# Editing a minibinder against a transcriptional regulator

The target is a transcriptional regulator, with this sequence: MPEEMAEPEETEGSTRMSDPEPELEIVHLLRAVTVELGAHSARFAQRNGMHPTDVRALIALMDAARAGEATTAGHLGAALGLNSAGTTALVDRLERAGHVRRVRDERDRRRVTVEVDERAVALGWSHFGPLIGRAVELLRGYDERELAAIRGFLTGVREAAADDGREPRHNEPG

The starting minibinder is: SLEDMSKEELEEEARRSAREAYERTRRRAEELADSDSEEARAARQKYYMVEYMMEEPKEALKSGRISKSLLRALIRIFQSL

Co-folded model of the target and the binder:
């Protein structure tokens, strides 16, 4: 190879950047991934006659259920940026479709939690499961140090996006 | 039937069906390990999906806070894989 040990200054008056910086390329890819994931979720909504907000609600309820946490209707509405009327309409729609059920708290009959129906869970896994499996397969190609770096980046971006000052609305009359 | 089971029975059945799905999908992925066919990739992705499904609710299972509805869903999904 005729490659030299010394690198000449190739541009006078401006420094020529090397090929695209890895950091910038990764940021561009992150944006592309969010577009593709959004389209993937939109196909789930379309195939099942759901509004996009319905899918967000089901995902939120599933996340809470997997963590062993009960979700009140109010908590769900706040997580989705909905007021009381919008929350009621959402839960009504999901319940009529058979995707969720309202469960009353035994100690406080005014407190209603929302549980996901097993058929909605199965629908979600049928659609999202293959994508999850592919993601795990890709990650298996990395060693421990590389996985830690990926985790750190994704965690940092998630925190940065959350820190823009957005908080769920708290619709509490006092 | 799953509708008649207690929560303890559902938890036990979820663990059993998960282990069976894990072993079944792992064996299939191993049988095709030296291939890059569409079938081989699907088998590996299914195996990794099962691994993910077993890991994600682990804390809720240990704490006993997992709902009957989620347990029945997991059992049915694992049995289908």
């Amino acid at each position: 190879m005729p490659e030299e040990m010394a690198e000449p200054e190739e541009t006078e008056g401006s420094t020529r950047m090397s090929d695209p910086e890895p950091e910038l390329e990764i940021v561009h890819l992150l944006r592309a991934v969010t577009v593709e994931l959004g389209a993937h979720s939109a196909r789930f909504a379309q195939r099942n006659g759901m509004h996009p907000t319905d899918v967000r609600a089901l995902i939120a309820l599933m996340d809470a259920a997997r963590a062993g946490e009960a979700t009140t209707a109010g908590h769900l509405g706040a997580a989705l940026g909905l007021n009381s009327a919008g929350t009621t309409a959402l839960v009504d729609r999901l319940e009529r479709a058979g995707h969720v059920r309202r469960v009353r708290d035994e100690r406080d009959r005014r407190r209603v939690t929302v549980e996901v129906d097993e058929r909605a869970v199965a629908l979600g896994w049928s659609h999202f499961g293959p994508l999850i499996g592919r993601a795990v397969e890709l990650l298996r190609g990395y060693d421990e140090r590389e996985l830690a770096a990926i985790r750190g980046f994704l965690t940092g971006v998630r925190e940065a996006a959350a820190d823009d000052g957005r908080e769920p609305r708290h619709n509490e009359p006092g | 039937s799953l509708e008649d089971m207690s929560k303890e029975e559902l938890e036990e059945e979820a663990r059993r069906s998960a282990r069976e799905a894990y072993e079944r999908t792992r064996r299939r992925a191993e049988e095709l390990a030296d291939s890059d066919s569409e079938e081989a990739r699907a088998a590996r992705q299914k195996y990794y999906m099962v691994e993910y499904m077993m890991e994600e609710p682990k804390e809720a299972l240990k704490s006993g806070r997992i709902s009957k509805s989620l347990l029945r869903a997991l059992i049915r999904i694992f049995q289908s894989l």

All structures and binding outcomes here are computed predictions, not measurements.

## Contacts across helices 2 and 3

Would you keep Y48D/E56Y/S69K or drop it? On the binder's helix 2, Y48 packs against the target's V136, E137 and R140, and E56 forms a salt bridge with target R66. On helix 3, S69 hydrogen-bonds to the backbone of target V116 and E118.

Drop it: predicted binding suffers badly, and the starting design remains the incumbent. The variant has no reliable bound structure. An aspartate near the acidic E137 could be unfavorable, but the three edits cannot be judged separately.

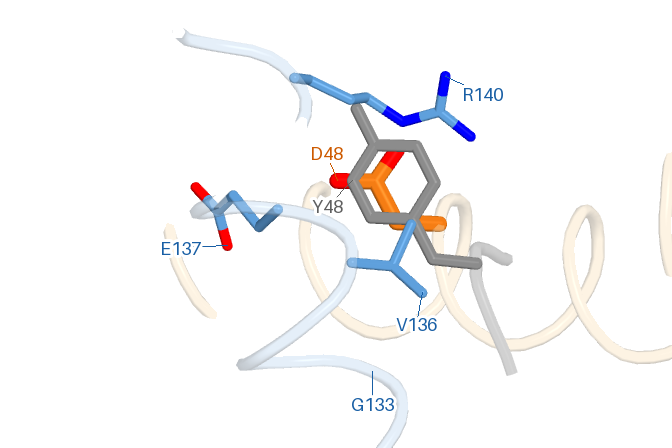
Y48D beside target G133, V136, E137 and R140, with the old side chain in gray, the new one in orange and target residues in blue. These views use one predicted model apiece and draw its polar contacts as dashes; the text follows the consensus of the predictions, so the two can differ.

How does binding shift, if at all, with R44K/R65Y/L70D? Binder R44, on helix 2, pairs with target E137. Loop residue R65 hydrogen-bonds to the backbone of target A67 and G68, and L70, on helix 3, rests on target A65.

Predicted binding shifts far downward, and the incumbent stays. Again the model cannot place the binder with confidence. Forcing a charge into leucine's nonpolar contact is one plausible cause.

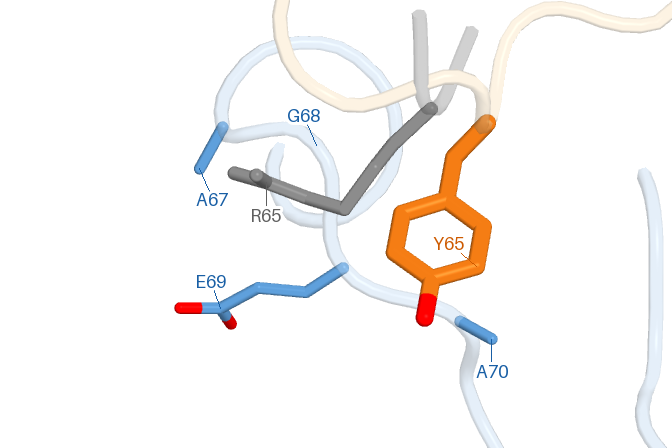
R65Y near target A67, G68, E69 and A70.

What would you expect from A73M? This small side chain on helix 3 sits against the target's E118 and V121.

Expect weaker binding in the model, so the edit is discarded. Methionine retains only the V121 contact. Binder R65 and S69 lose their hydrogen bonds to the backbone of target G68 and V116, and binder R72 loses its salt bridge with E118. Losses this widespread suggest that the longer side chain nudges the binder out of position.

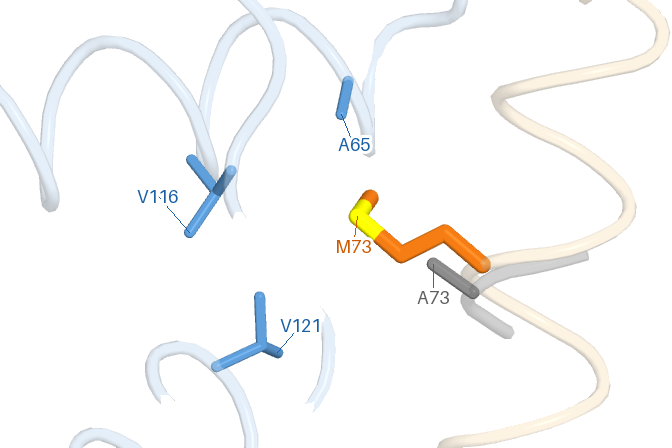
A73M near target A65, V116 and V121, with the old binder overlaid on the new pose.

How does R65K/R72Y/R76L change binding? Binder R65 holds the target backbone at A67 and G68, while R72 and R76, on helix 3, both form salt bridges with target E118.

It erodes predicted binding and is set aside. K65 touches G68 without the hydrogen bonds, Y72 merely leans on E118, and L76 finds no lasting partner. Binder S69 gains a hydrogen bond to target R101, and binder E3 is no longer near the like-charged E118, but losing so many polar links together probably outweighs both.

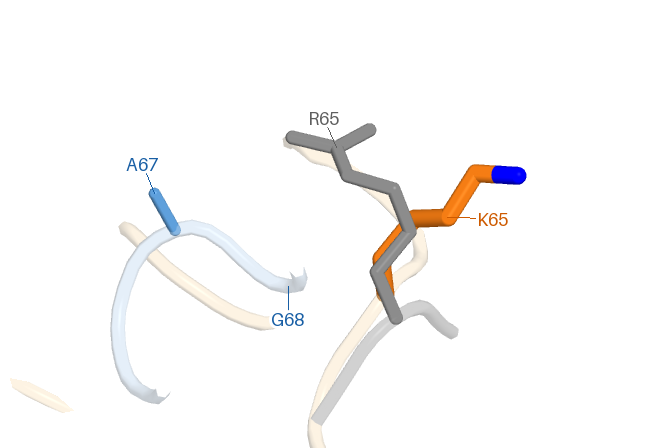
R65K beside target A67 and G68.

## The face of helix 2

Is M49Y one to keep or drop? The binder's M49 lies against target W125 and G129.

Drop it, since modelled binding suffers. Tyrosine touches the same two residues, while the distant salt bridge between binder R72 and target E118 disappears. The local contacts explain little, though a rigid ring may fit this surface less well than a flexible methionine.

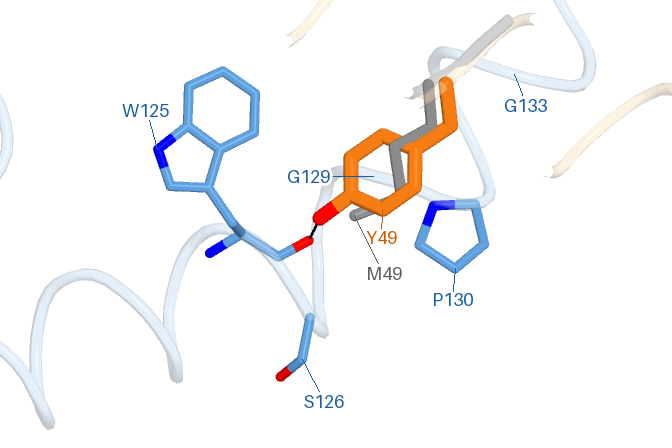
M49Y beside target W125, S126, G129, P130 and G133.

Which way, if any, does Y48G move binding? The binder's tyrosine spreads across target V136, E137 and R140.

Predicted binding moves upward, and this variant becomes the incumbent. Glycine only grazes target G133 and V136, but its neighbors pick up contacts: binder R44 now packs on E137, and Y52 reaches V136. Binder Q45 gives up its contact with G133 and its hydrogen bond to E137. Glycine usually costs a helix some stability, so the gain may come from removing a ring that kept its neighbors from settling.

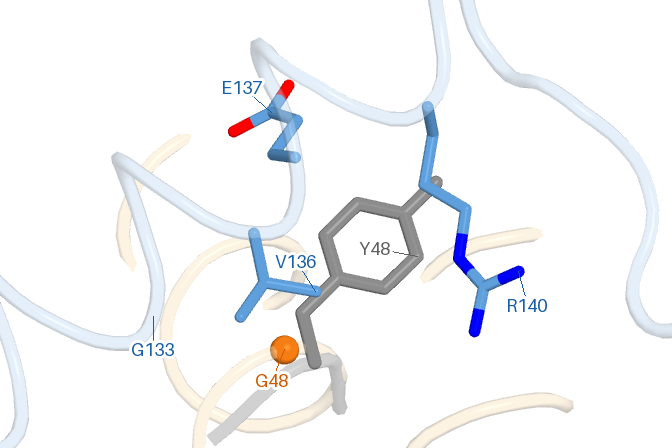
Y48G beside target G133, V136, E137 and R140.

What should we expect from Y52R/P57E/S69L? Binder Y52 packs against target W125, I132 and V136. P57, further along helix 2, has no steady partner, and S69 now just brushes target R101, V116 and E118.

Expect far weaker computed binding, leaving the incumbent in place. No trustworthy complex emerges. Putting a charged arginine among three hydrophobic side chains is a likely culprit, although the other edits may contribute.

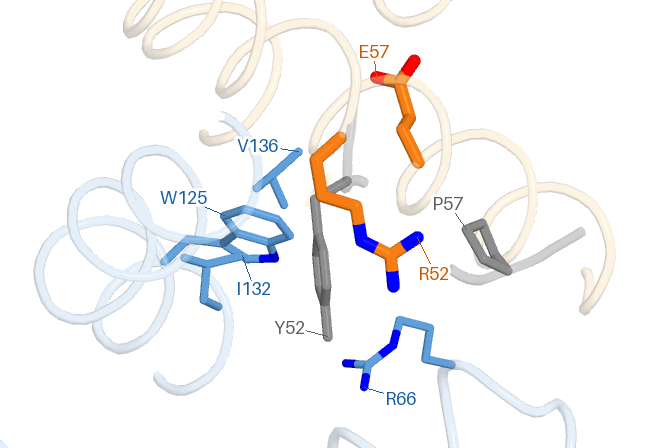
Y52R and P57E with target R66, W125, I132 and V136.

## The flanks of the two helices

What does Q45A/A73G do to binding? Binder Q45, on helix 2, rests on target R134, and A73, on helix 3, rests on target E118 and V121.

It boosts predicted binding, and both edits join Y48G in the incumbent. A45 still packs on R134, while G73 makes only glancing contact with target E118, V121 and A122. Alanine suits a helix, and a small residue at 73 fits the earlier trouble with methionine there. Still, no new packing explains the gain, and neither edit can claim it alone.

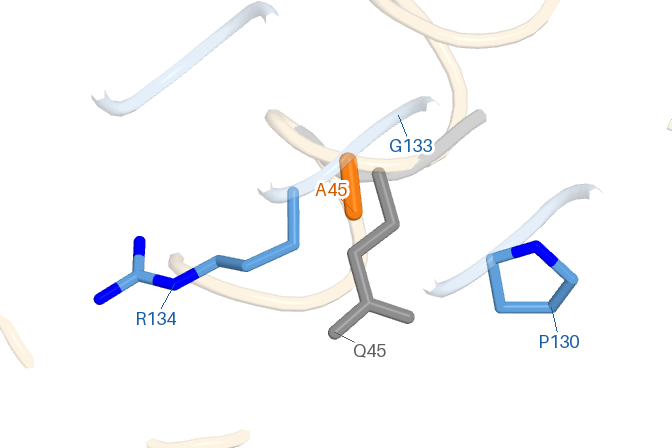
Q45A beside target P130, G133 and R134.

Would you keep or drop R44K/R76H? Binder R44 packs on target E137 and forms a salt bridge with it, while R76 forms one with target E118.

Either way, predicted binding hardly shifts, so the incumbent stays. K44 keeps the packing without the salt bridge, and H76 scarcely reaches E118. These two charge pairs seem dispensable here, perhaps because water competes for them.

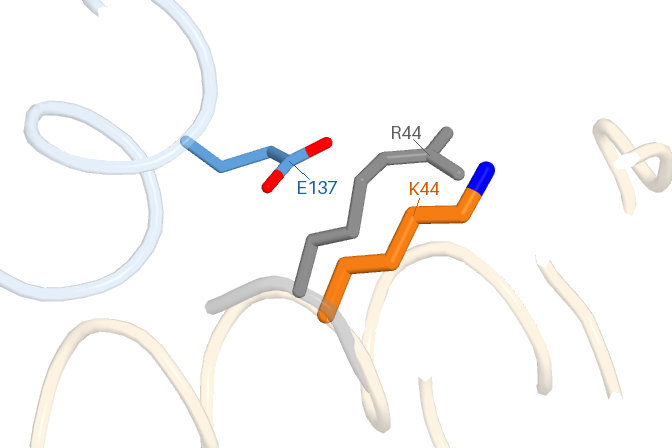
R44K beside target E137.

## Helix 2 and the loop that follows it

How does binding respond to E56I/R65I? Binder E56 packs against target R66 and pairs with its charge, and loop residue R65 lies on target G68.

Modelled binding shifts downward, and neither edit is kept. I56 touches target R66 and W125 but cannot form the salt bridge. I65 moves to target A70, binder S63 takes over the G68 contact, and binder S69 loses a hydrogen bond to target R101. The lost charge pair or the rearranged loop could be responsible.

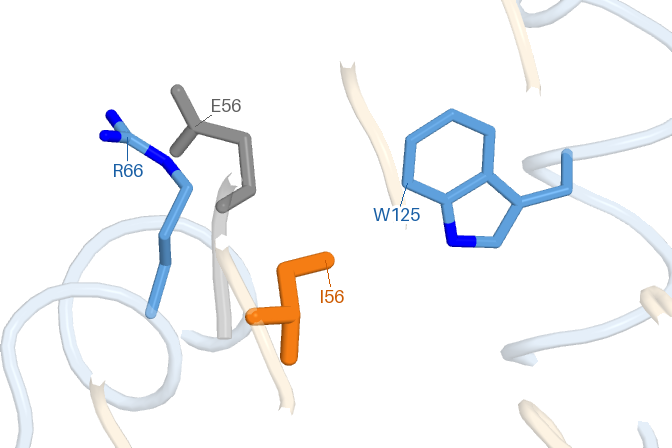
E56I beside target R66 and W125.

What would you expect from R44Y/M49Y/E56Y? Along helix 2, R44 pairs with target E137, M49 lies on target W125 and G129, and E56 pairs with target R66.

Expect weaker predicted binding, with no change of incumbent. Y44 packs on E137, Y49 adds a hydrogen bond to the W125 backbone, and binder A45 reaches target G133. Y56 packs on target M62, R66 and W125 and hydrogen-bonds to the M62 backbone. Both salt bridges are gone, however, and M49Y is already unfavorable on its own, so the result says little about a ring at 56.

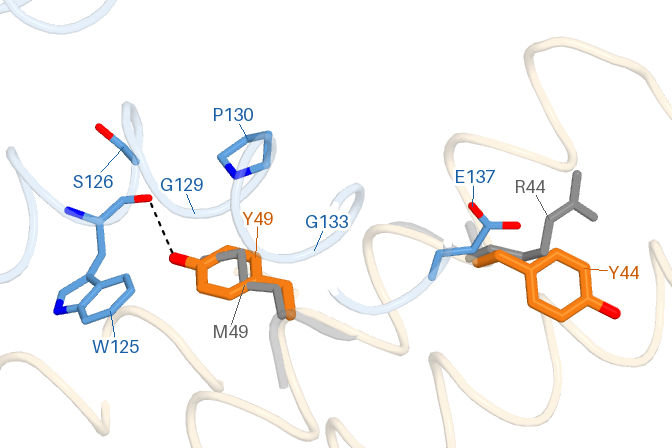
M49Y and R44Y with target W125, S126, G129, P130, G133 and E137.

How does M53A/E56F/I66V affect binding? On helix 2, M53 packs against target W125 and E56 pairs with target R66. The binder's I66, in the loop, has no consistent target contact.

It strengthens predicted binding, and all three edits enter the incumbent. A53 still touches W125, F56 packs on target M62 and R66, and V66 remains out of contact. The gain comes despite binder Y52 leaving target V136, R76 losing its salt bridge with target E118, and R72 approaching the like-charged target R101. A flat ring can lie well against methionine and arginine, and the smaller A53 may make room, but this trial cannot divide the credit.

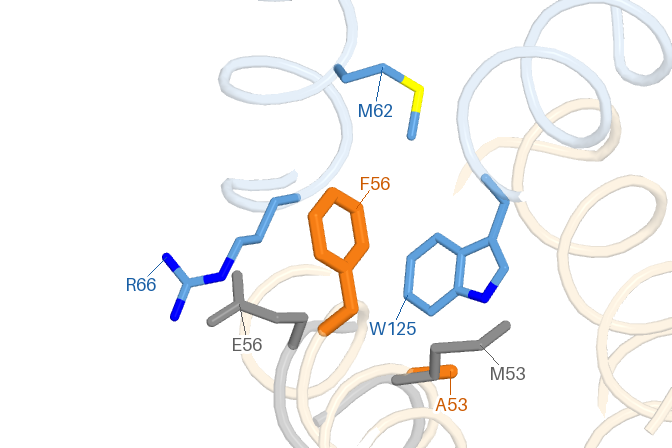
E56F and M53A with target M62, R66 and W125.

Would you keep F56E or drop it? It restores the binder's original glutamate where phenylalanine now rests on target M62 and R66.

Drop it: computed binding falls sharply. E56 regains the salt bridge with R66, and it packs on and hydrogen-bonds to target W125, but it loses M62. This single edit shows that phenylalanine matters in the incumbent, probably because covering nonpolar surface is worth more here than pairing charges.

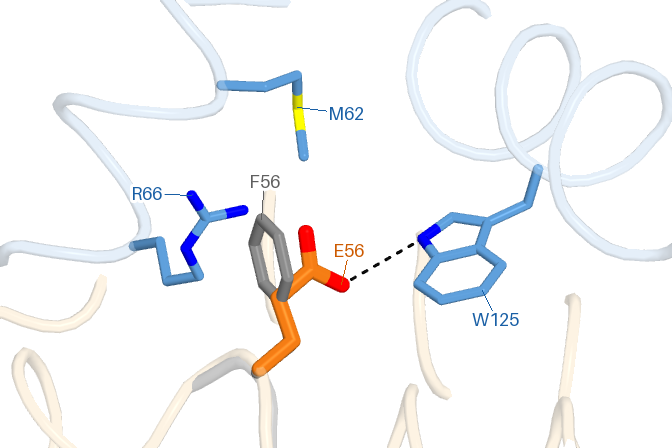
F56E among target M62, R66 and W125.

Does binding shift with R41Q/A60G/R65T? On helix 2, R41 sits near the like-charged target R134, and A60 shares a backbone hydrogen bond with target R66. Binder R65 packs on target G68 and hydrogen-bonds to its backbone.

Predicted binding stays about level, and the incumbent holds. Q41 removes the like-charge pairing, G60 loses the backbone bond, and T65 preserves both G68 interactions. Binder S63 gains a hydrogen bond to G68 and R76 regains target E118, while S69 and R72 part from target R101 and L70 leaves target A65. The gains and losses may simply cancel.

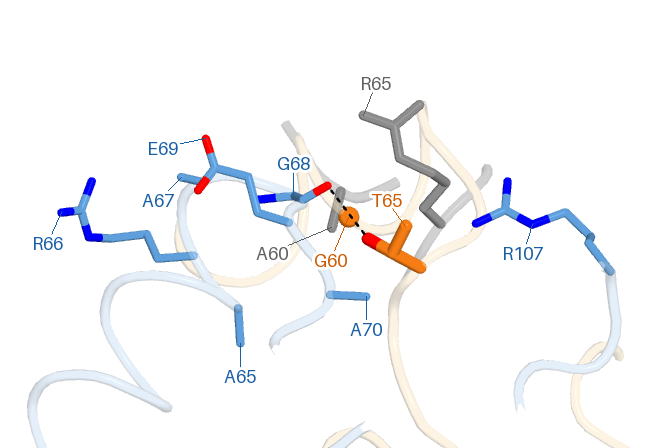
R65T and A60G with target A65, R66, A67, G68, E69, A70 and R107.

What would you expect from F56E/I77V? Binder F56 covers target M62 and R66, and I77, on helix 3, packs against target W125.

Expect weaker binding in the model, so the incumbent stands. E56 packs only on R66, with no salt bridge, while V77 touches target A122 and W125. The decline is milder than for F56E alone, so valine may compensate a little, but it is not tested alongside phenylalanine.

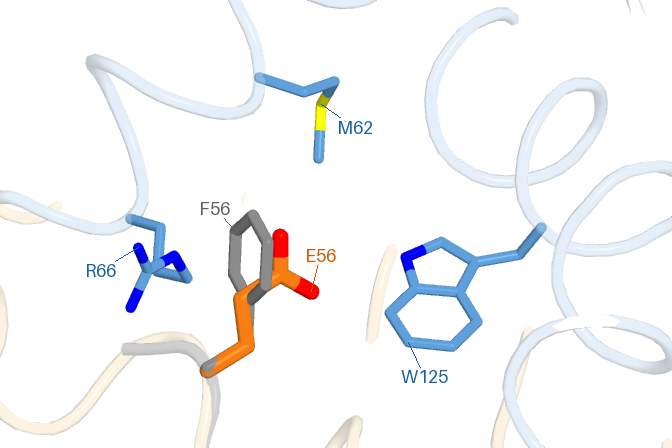
F56E beside target M62, R66 and W125.

## What this target wants

The best design carries Q45A/Y48G/M53A/E56F/I66V/A73G. It has a confidently modelled interface and is predicted to bind far better than the start. Its sequence is: SLEDMSKEELEEEARRSAREAYERTRRRAEELADSDSEEARAARAKYGMVEYAMEFPKEALKSGRVSKSLLRGLIRIFQSL

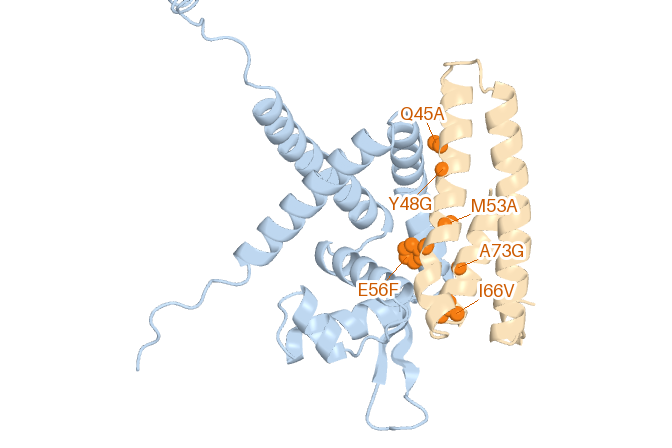
The final complex, with the target in pale blue, the binder in pale orange and side chains that differ from the start as orange spheres.

The predictions favor a nonpolar center. Binder F56 covers target M62 and R66, while Y52, A53 and I77 gather on target W125, with Y52 also reaching I132. Methionine is preferred to tyrosine at binder position 49, against target G129 and P130. Around this center, small residues fare well: glycine at 48 has direct support, whereas A45, A53 and G73 are supported only in combination with other edits.

At the edges, binder A60, R65 and S69 hydrogen-bond to the target backbone, L70 rests on target A65, and Y47 and E51 meet target R140. The salt bridges from binder positions 44 and 76 appear optional.

The predictions argue against a long side chain at 73, tyrosine at 49 and a return to glutamate at 56. Less certainly, they warn against charges at 48, 52 or 70 and against stripping the arginines from 65, 72 and 76 together. Overall, they favor a close fit with well-placed nonpolar packing over simply adding contacts.